# Designing a nanobody around a tyrosine on a PAAR domain

A tyrosine sits near the end of the target, a PAAR domain-containing protein from Betaproteobacteria, among loops rich in hydrophobic side chains. All three binding loops (CDRs) of the starting nanobody reached it. Every structure and binding change described here is a computed prediction rather than a measurement.

Target: MAQRPVIRKGDTTSHGGVVVTGDETVVIFGQPMARVGDQVTCPRCNGTHVIVEGIETTGSDRKTALEGMKTSCGATLIASQRFYQLG

Starting nanobody: QVQLVESGGGLVQAGGSLRLSCAASGNISSFNNMGWYRQTPGSQRELVATINNTRGSYAGNTNYVDSVKGRFTISGDNAKNTVYLQMSSLKPEDTAVYYCNLLDFNSYYNGLYNYWGQGTQVTVSS

That tyrosine is the target's Tyr84. Numbering runs sequentially along each chain, without an antibody scheme. Every change was made to the nanobody, and each trial was compared with the baseline, the best design up to that point.

## 1. Asn52→Pro

Asn52, in CDR2, lay against the target's Phe29 and Tyr84 and hydrogen-bonded to the tyrosine. With proline, predicted binding was weaker. Proline still touched both rings but lacks a polar side chain, so the lost hydrogen bond was a likely cause.

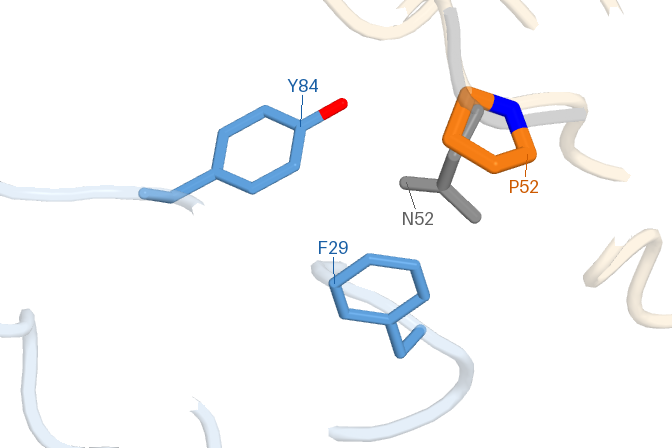
Asn52→Pro, with the old side chain in gray, the new one in orange, and the target's Phe29 and Tyr84 in blue. Throughout, dashed lines are the polar contacts of just the one model drawn; only those that persist from model to model count as bonds in the text.

## 2. Asn32→Lys and Phe105→Gly

Asn32 in CDR1 made a backbone hydrogen bond to the target's Tyr84, while Phe105 in CDR3 rested on target residues Ile28, Tyr84 and Leu86. The pair was expected to hurt. Lys32 found no lasting partner, and Gly105 only grazed the tyrosine. Either loss could have been responsible.

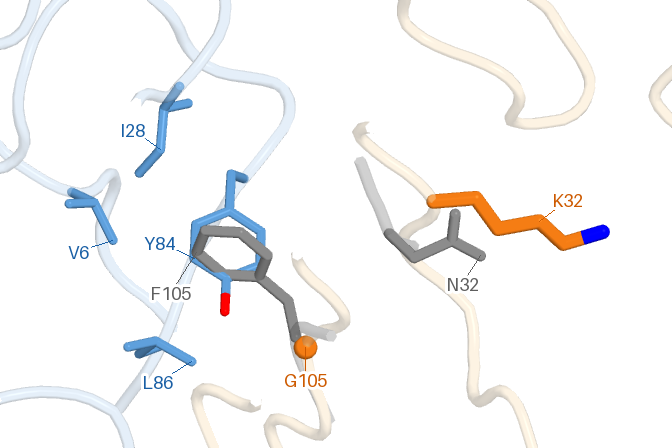
Phe105→Gly and Asn32→Lys with the target's Val6, Ile28, Tyr84 and Leu86.

## 3. Asn52→Glu

Asn52, with its hydrogen bond to the target's Tyr84 and its contact with Phe29, next became glutamate. Predicted binding was stronger, and Glu52 entered the baseline. It kept those interactions and added a hydrogen bond to the backbone of Phe29. The longer side chain probably helped by bridging the two target loops.

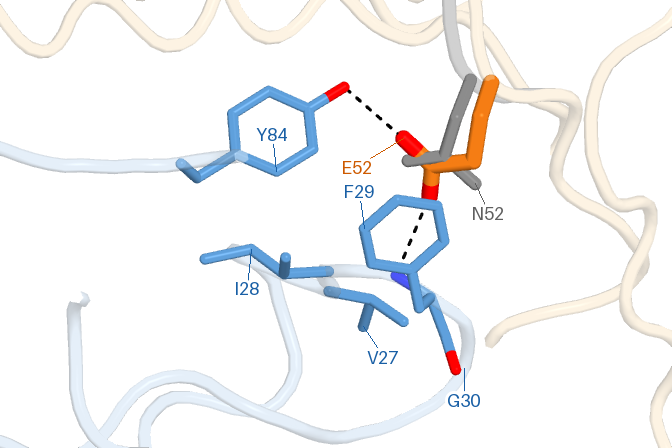
Asn52→Glu with the target's Val27, Ile28, Phe29, Gly30 and Tyr84.

## 4. Asn110→Asp

Asn110 in CDR3 paired backbone to backbone with the target's Thr58, and both touched and hydrogen-bonded to its Gly87. Aspartate made predicted binding far weaker. Only the bond to Gly87 survived there, and the nanobody's Glu52 lost hold of Tyr84. Gly87 ends the target sequence, so its terminal carboxylate may have repelled the new negative charge.

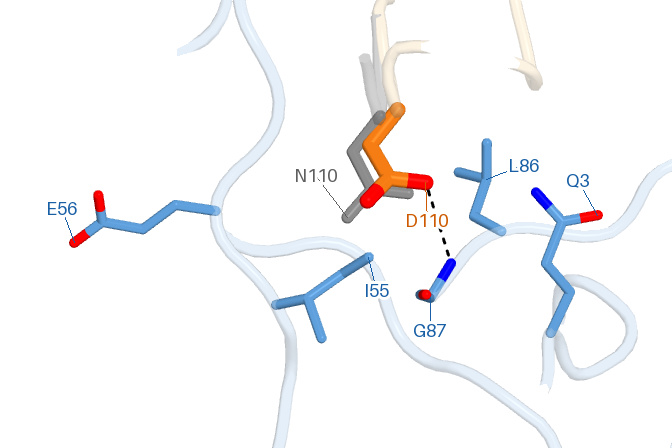
Asn110→Asp with the target's Gln3, Ile55, Glu56, Leu86 and Gly87.

## 5. Phe31→Leu and Phe105→Ile

In this baseline, Phe31 of CDR1 only brushed the target's Tyr84, while Phe105 covered its Ile28, Tyr84 and Leu86. These changes were expected to help, and both were kept. Leu31 had no stable contact, Ile105 retained Tyr84 and Leu86, and the nanobody's Thr50 reached the target's Val27. Smaller hydrophobic side chains may have let the loops settle better, though neither change was tested alone.

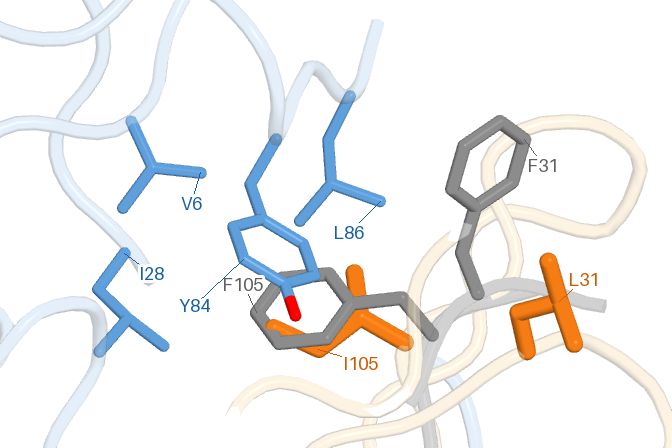
Phe105→Ile and Phe31→Leu with the target's Val6, Ile28, Tyr84 and Leu86.

## 6. Leu103→Phe and Tyr108→Asp

Within CDR3, Leu103 sat against the target's Val26, and Tyr108 had no consistent partner. Predicted binding came out much weaker. Phe103 additionally reached the target's Ile28 and Tyr84, but the nanobody's Glu52 no longer nestled against Tyr84, nor its Asn110 against Gly87. The ring may have crowded its neighbours, or the new charge may have disturbed the loop.

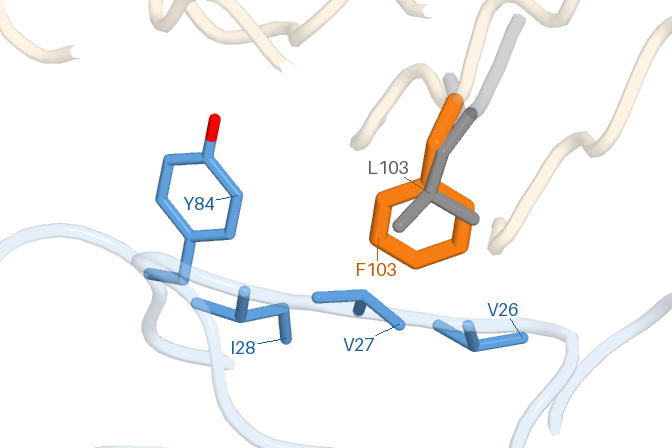
Leu103→Phe with the target's Val26, Val27, Ile28 and Tyr84.

## 7. Tyr58→Leu and Tyr109→Trp

The nanobody's Tyr58, in CDR2, made no lasting contact, and Tyr109 in CDR3 skimmed the target's Thr58. Together the changes weakened predicted binding. Leu58 and Trp109 behaved like the residues they replaced, so the contacts did not explain the result.

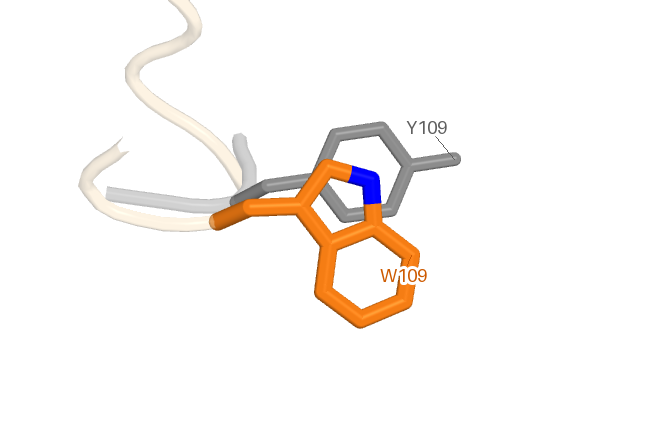
Tyr109→Trp, with no target residue near enough to be drawn.

## 8. Asn106→Leu

Asn106 in CDR3 lightly touched the target's Leu86. Leucine here was expected to hurt. It found no steady partner, and the nanobody's Ile105 and Tyr113 lost the target's Leu86 and Gly59, respectively. Although neighbouring Ser107 gained a hydrogen bond, the loop seemed to have shifted into a poorer fit.

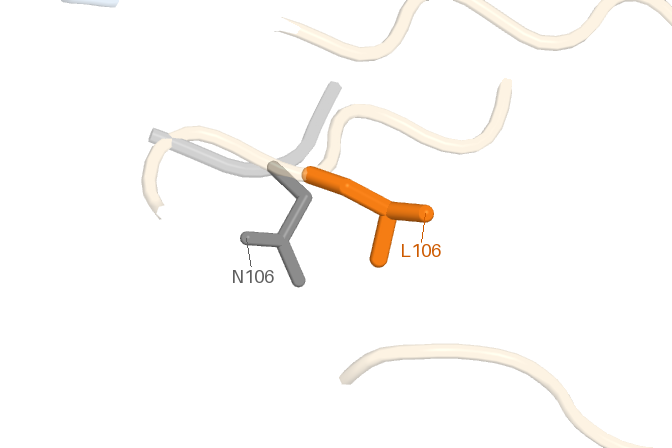
Asn106→Leu, with no target residue within drawing range.

## 9. Thr50→Phe and Ile105→Arg

Thr50 in CDR2 leaned on the target's Val27, and Ile105 on its Tyr84 and Leu86. Predicted binding fell sharply, and the nanobody could no longer be placed reliably on the target. A bulky ring at 50 or a charge on the hydrophobic patch at 105 could each have spoiled the fit.

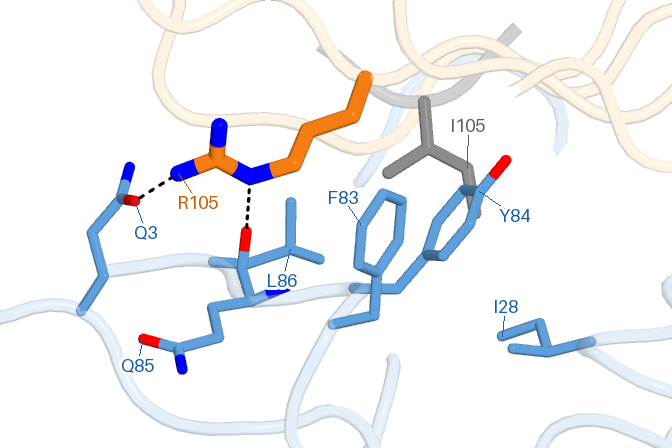
Ile105→Arg with target residues including Ile28, Phe83, Tyr84 and Leu86.

## 10. Asn110→His and Leu112→Tyr

Both CDR3 residues formed backbone hydrogen bonds with the target's Thr58; Asn110 also held its Gly87, and Leu112 its Met33 and Thr57. The result was far weaker predicted binding. His110 let go of Gly87, while Tyr112 traded Thr57 for the target's Val26, Gly59 and Ser60. The nanobody's Glu52 also lost Tyr84, suggesting that the larger side chains gained surface at the expense of existing interactions.

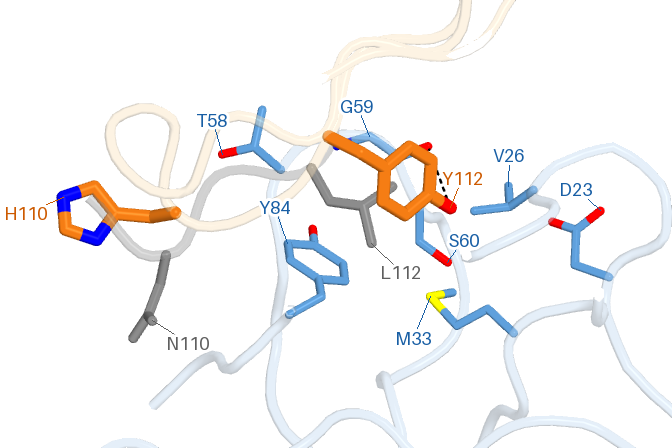
Leu112→Tyr and Asn110→His with target residues including Val26, Met33, Thr58, Gly59 and Ser60.

## 11. Asn33→Tyr and Tyr113→Asp

Asn33 in CDR1 hydrogen-bonded to the target backbone at Val27, and Tyr113 in CDR3 lay across the target's Thr58 and Gly59. This pair was expected to hurt badly, and no trustworthy arrangement of the complex emerged. Tyrosine may have been too large for the first role, or aspartate too small and polar for the second.

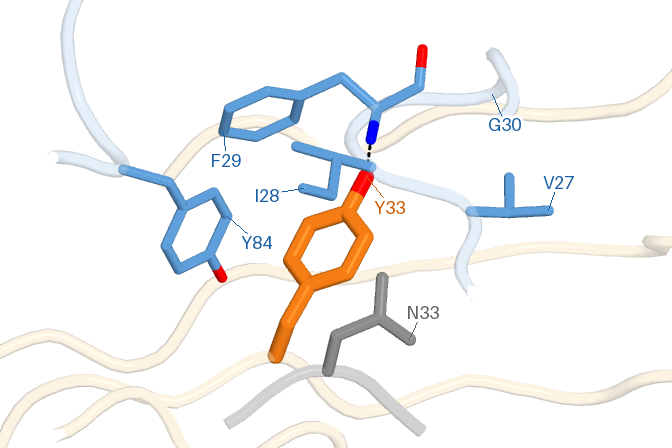
Asn33→Tyr with the target's Val27, Ile28, Phe29, Gly30 and Tyr84.

## 12. Tyr58→Phe and Ser107→Gln

The nanobody's Tyr58 had no regular partner, while Ser107 in CDR3 made a backbone hydrogen bond to the target's Gln3. Predicted binding weakened. Phe58 stayed unengaged, and Gln107 instead touched the target's Gln85 and bonded to its backbone. Contacts lost by the nanobody's Thr50, Ile105 and Tyr113 may have outweighed that gain.

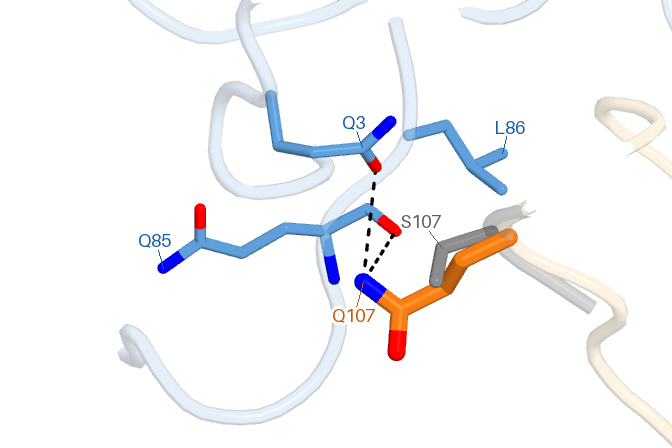
Ser107→Gln with the target's Gln3, Gln85 and Leu86.

## 13. Thr50→Asn and Leu103→Tyr

Thr50 and Leu103 rested on adjacent target valines, Val27 and Val26. Predicted binding was much weaker, and the complex was too uncertain for contacts to be assigned. Both replacements are larger and more polar, plausibly a poor match for valines, but their effects could not be separated.

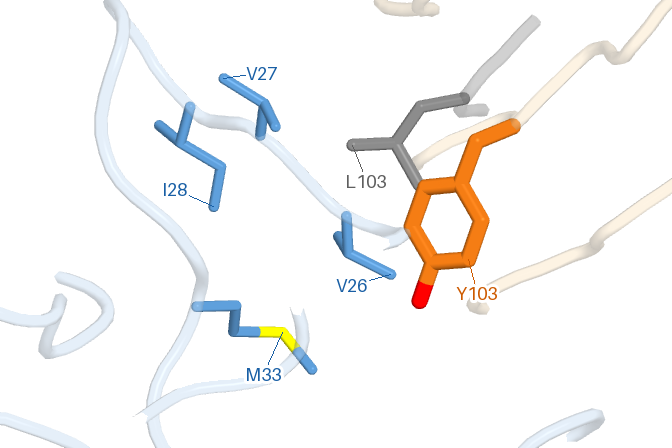
Leu103→Tyr with the target's Val26, Val27, Ile28 and Met33.

## 14. Ser30→Gly and Arg55→Ser

Ser30 in CDR1 had no persistent contact, and Arg55 in CDR2 only grazed the target's Phe83. The pair gave stronger predicted binding and joined the baseline. Contacts were essentially unchanged and offered no explanation. Extra backbone freedom or the removal of a long, charged side chain might have contributed.

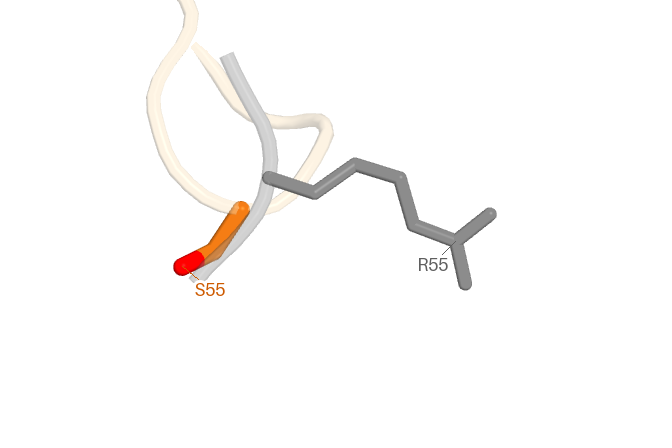
Arg55→Ser, with no target residue close enough to appear.

## 15. Thr54→Val and Asn114→Ala

Thr54 in CDR2 touched the target's Phe29 and Phe83, and Asn114 in CDR3 hydrogen-bonded to the target backbone at Thr25. These changes were expected to hurt. Val54 kept only Phe83, and Ala114, with no polar side chain, lost the bond. Either loss may have mattered.

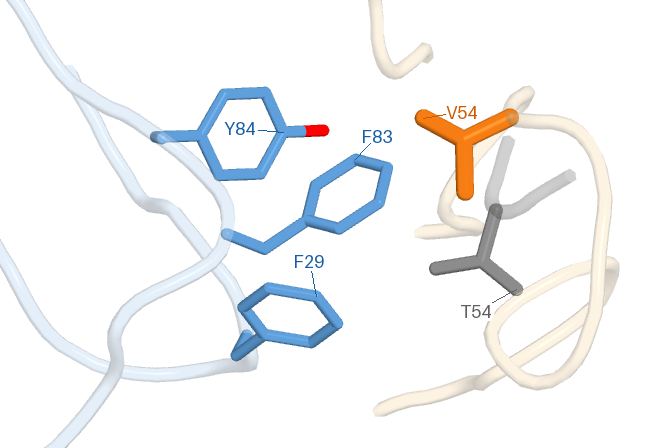
Thr54→Val with the target's Phe29, Phe83 and Tyr84.

## 16. Asn106→Leu and Asn110→His

Asn106 brushed the target's Leu86, while Asn110 held its Thr58 and Gly87. Predicted binding dropped steeply, yet the contacts persisted and gave no reason. Leu106 alone had cost less on an earlier baseline, which hints that His110 added to the penalty.

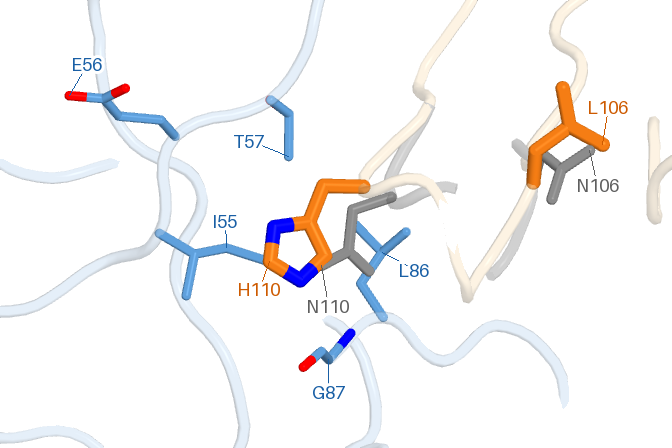
Asn110→His and Asn106→Leu with the target's Ile55, Glu56, Thr57, Leu86 and Gly87.

## The final design

The best design came from trial 14 and carried Ser30→Gly, Phe31→Leu, Asn52→Glu, Arg55→Ser and Phe105→Ile. Its predicted binding was far stronger than the starting nanobody's, and its interface was modelled with confidence.

Final nanobody: QVQLVESGGGLVQAGGSLRLSCAASGNISGLNNMGWYRQTPGSQRELVATIENTSGSYAGNTNYVDSVKGRFTISGDNAKNTVYLQMSSLKPEDTAVYYCNLLDINSYYNGLYNYWGQGTQVTVSS

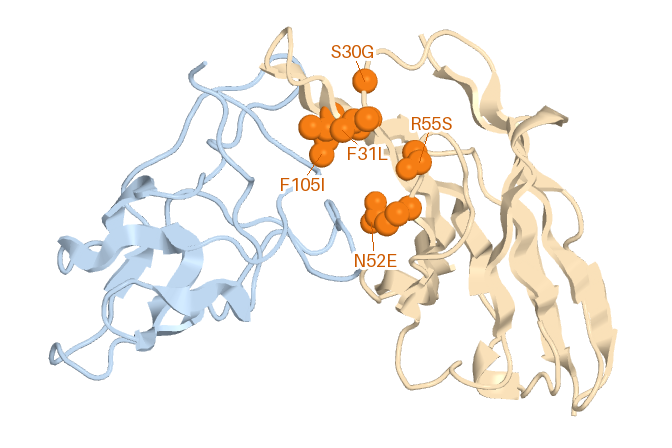
The whole final complex, with the target in pale blue, the nanobody in pale orange, and side chains that differ from the start as orange spheres.

## What this target wants from a binder

Around the target's Tyr84, the predictions favored a polar bridge flanked by medium-sized hydrophobic side chains. The nanobody's Glu52, the only improvement isolated by a single change, linked that tyrosine to the backbone of Phe29. In the final model, Leu31 met the target's Phe83 and Tyr84, Ile105 its Tyr84 and Leu86, and Thr54 its Phe29 and Phe83.

Elsewhere, the favored design kept asparagines at 33, 110 and 114 to hydrogen-bond with the target backbone. It also kept Leu103 on the target's Val26, Leu112 on its Met33, and Tyr113 over its Thr58 and Gly59. Small residues at nanobody positions 30 and 55 were favored as a pair.

The predictions argued against proline at 52, leucine at 106 and replacing Asn110, since every trial that altered it gave far weaker predicted binding. More tentatively, because these changes came in pairs, they discouraged glycine or arginine at 105 and aromatic rings at 33, 50, 103 or 112. A new contact was generally not worth disturbing those already in place.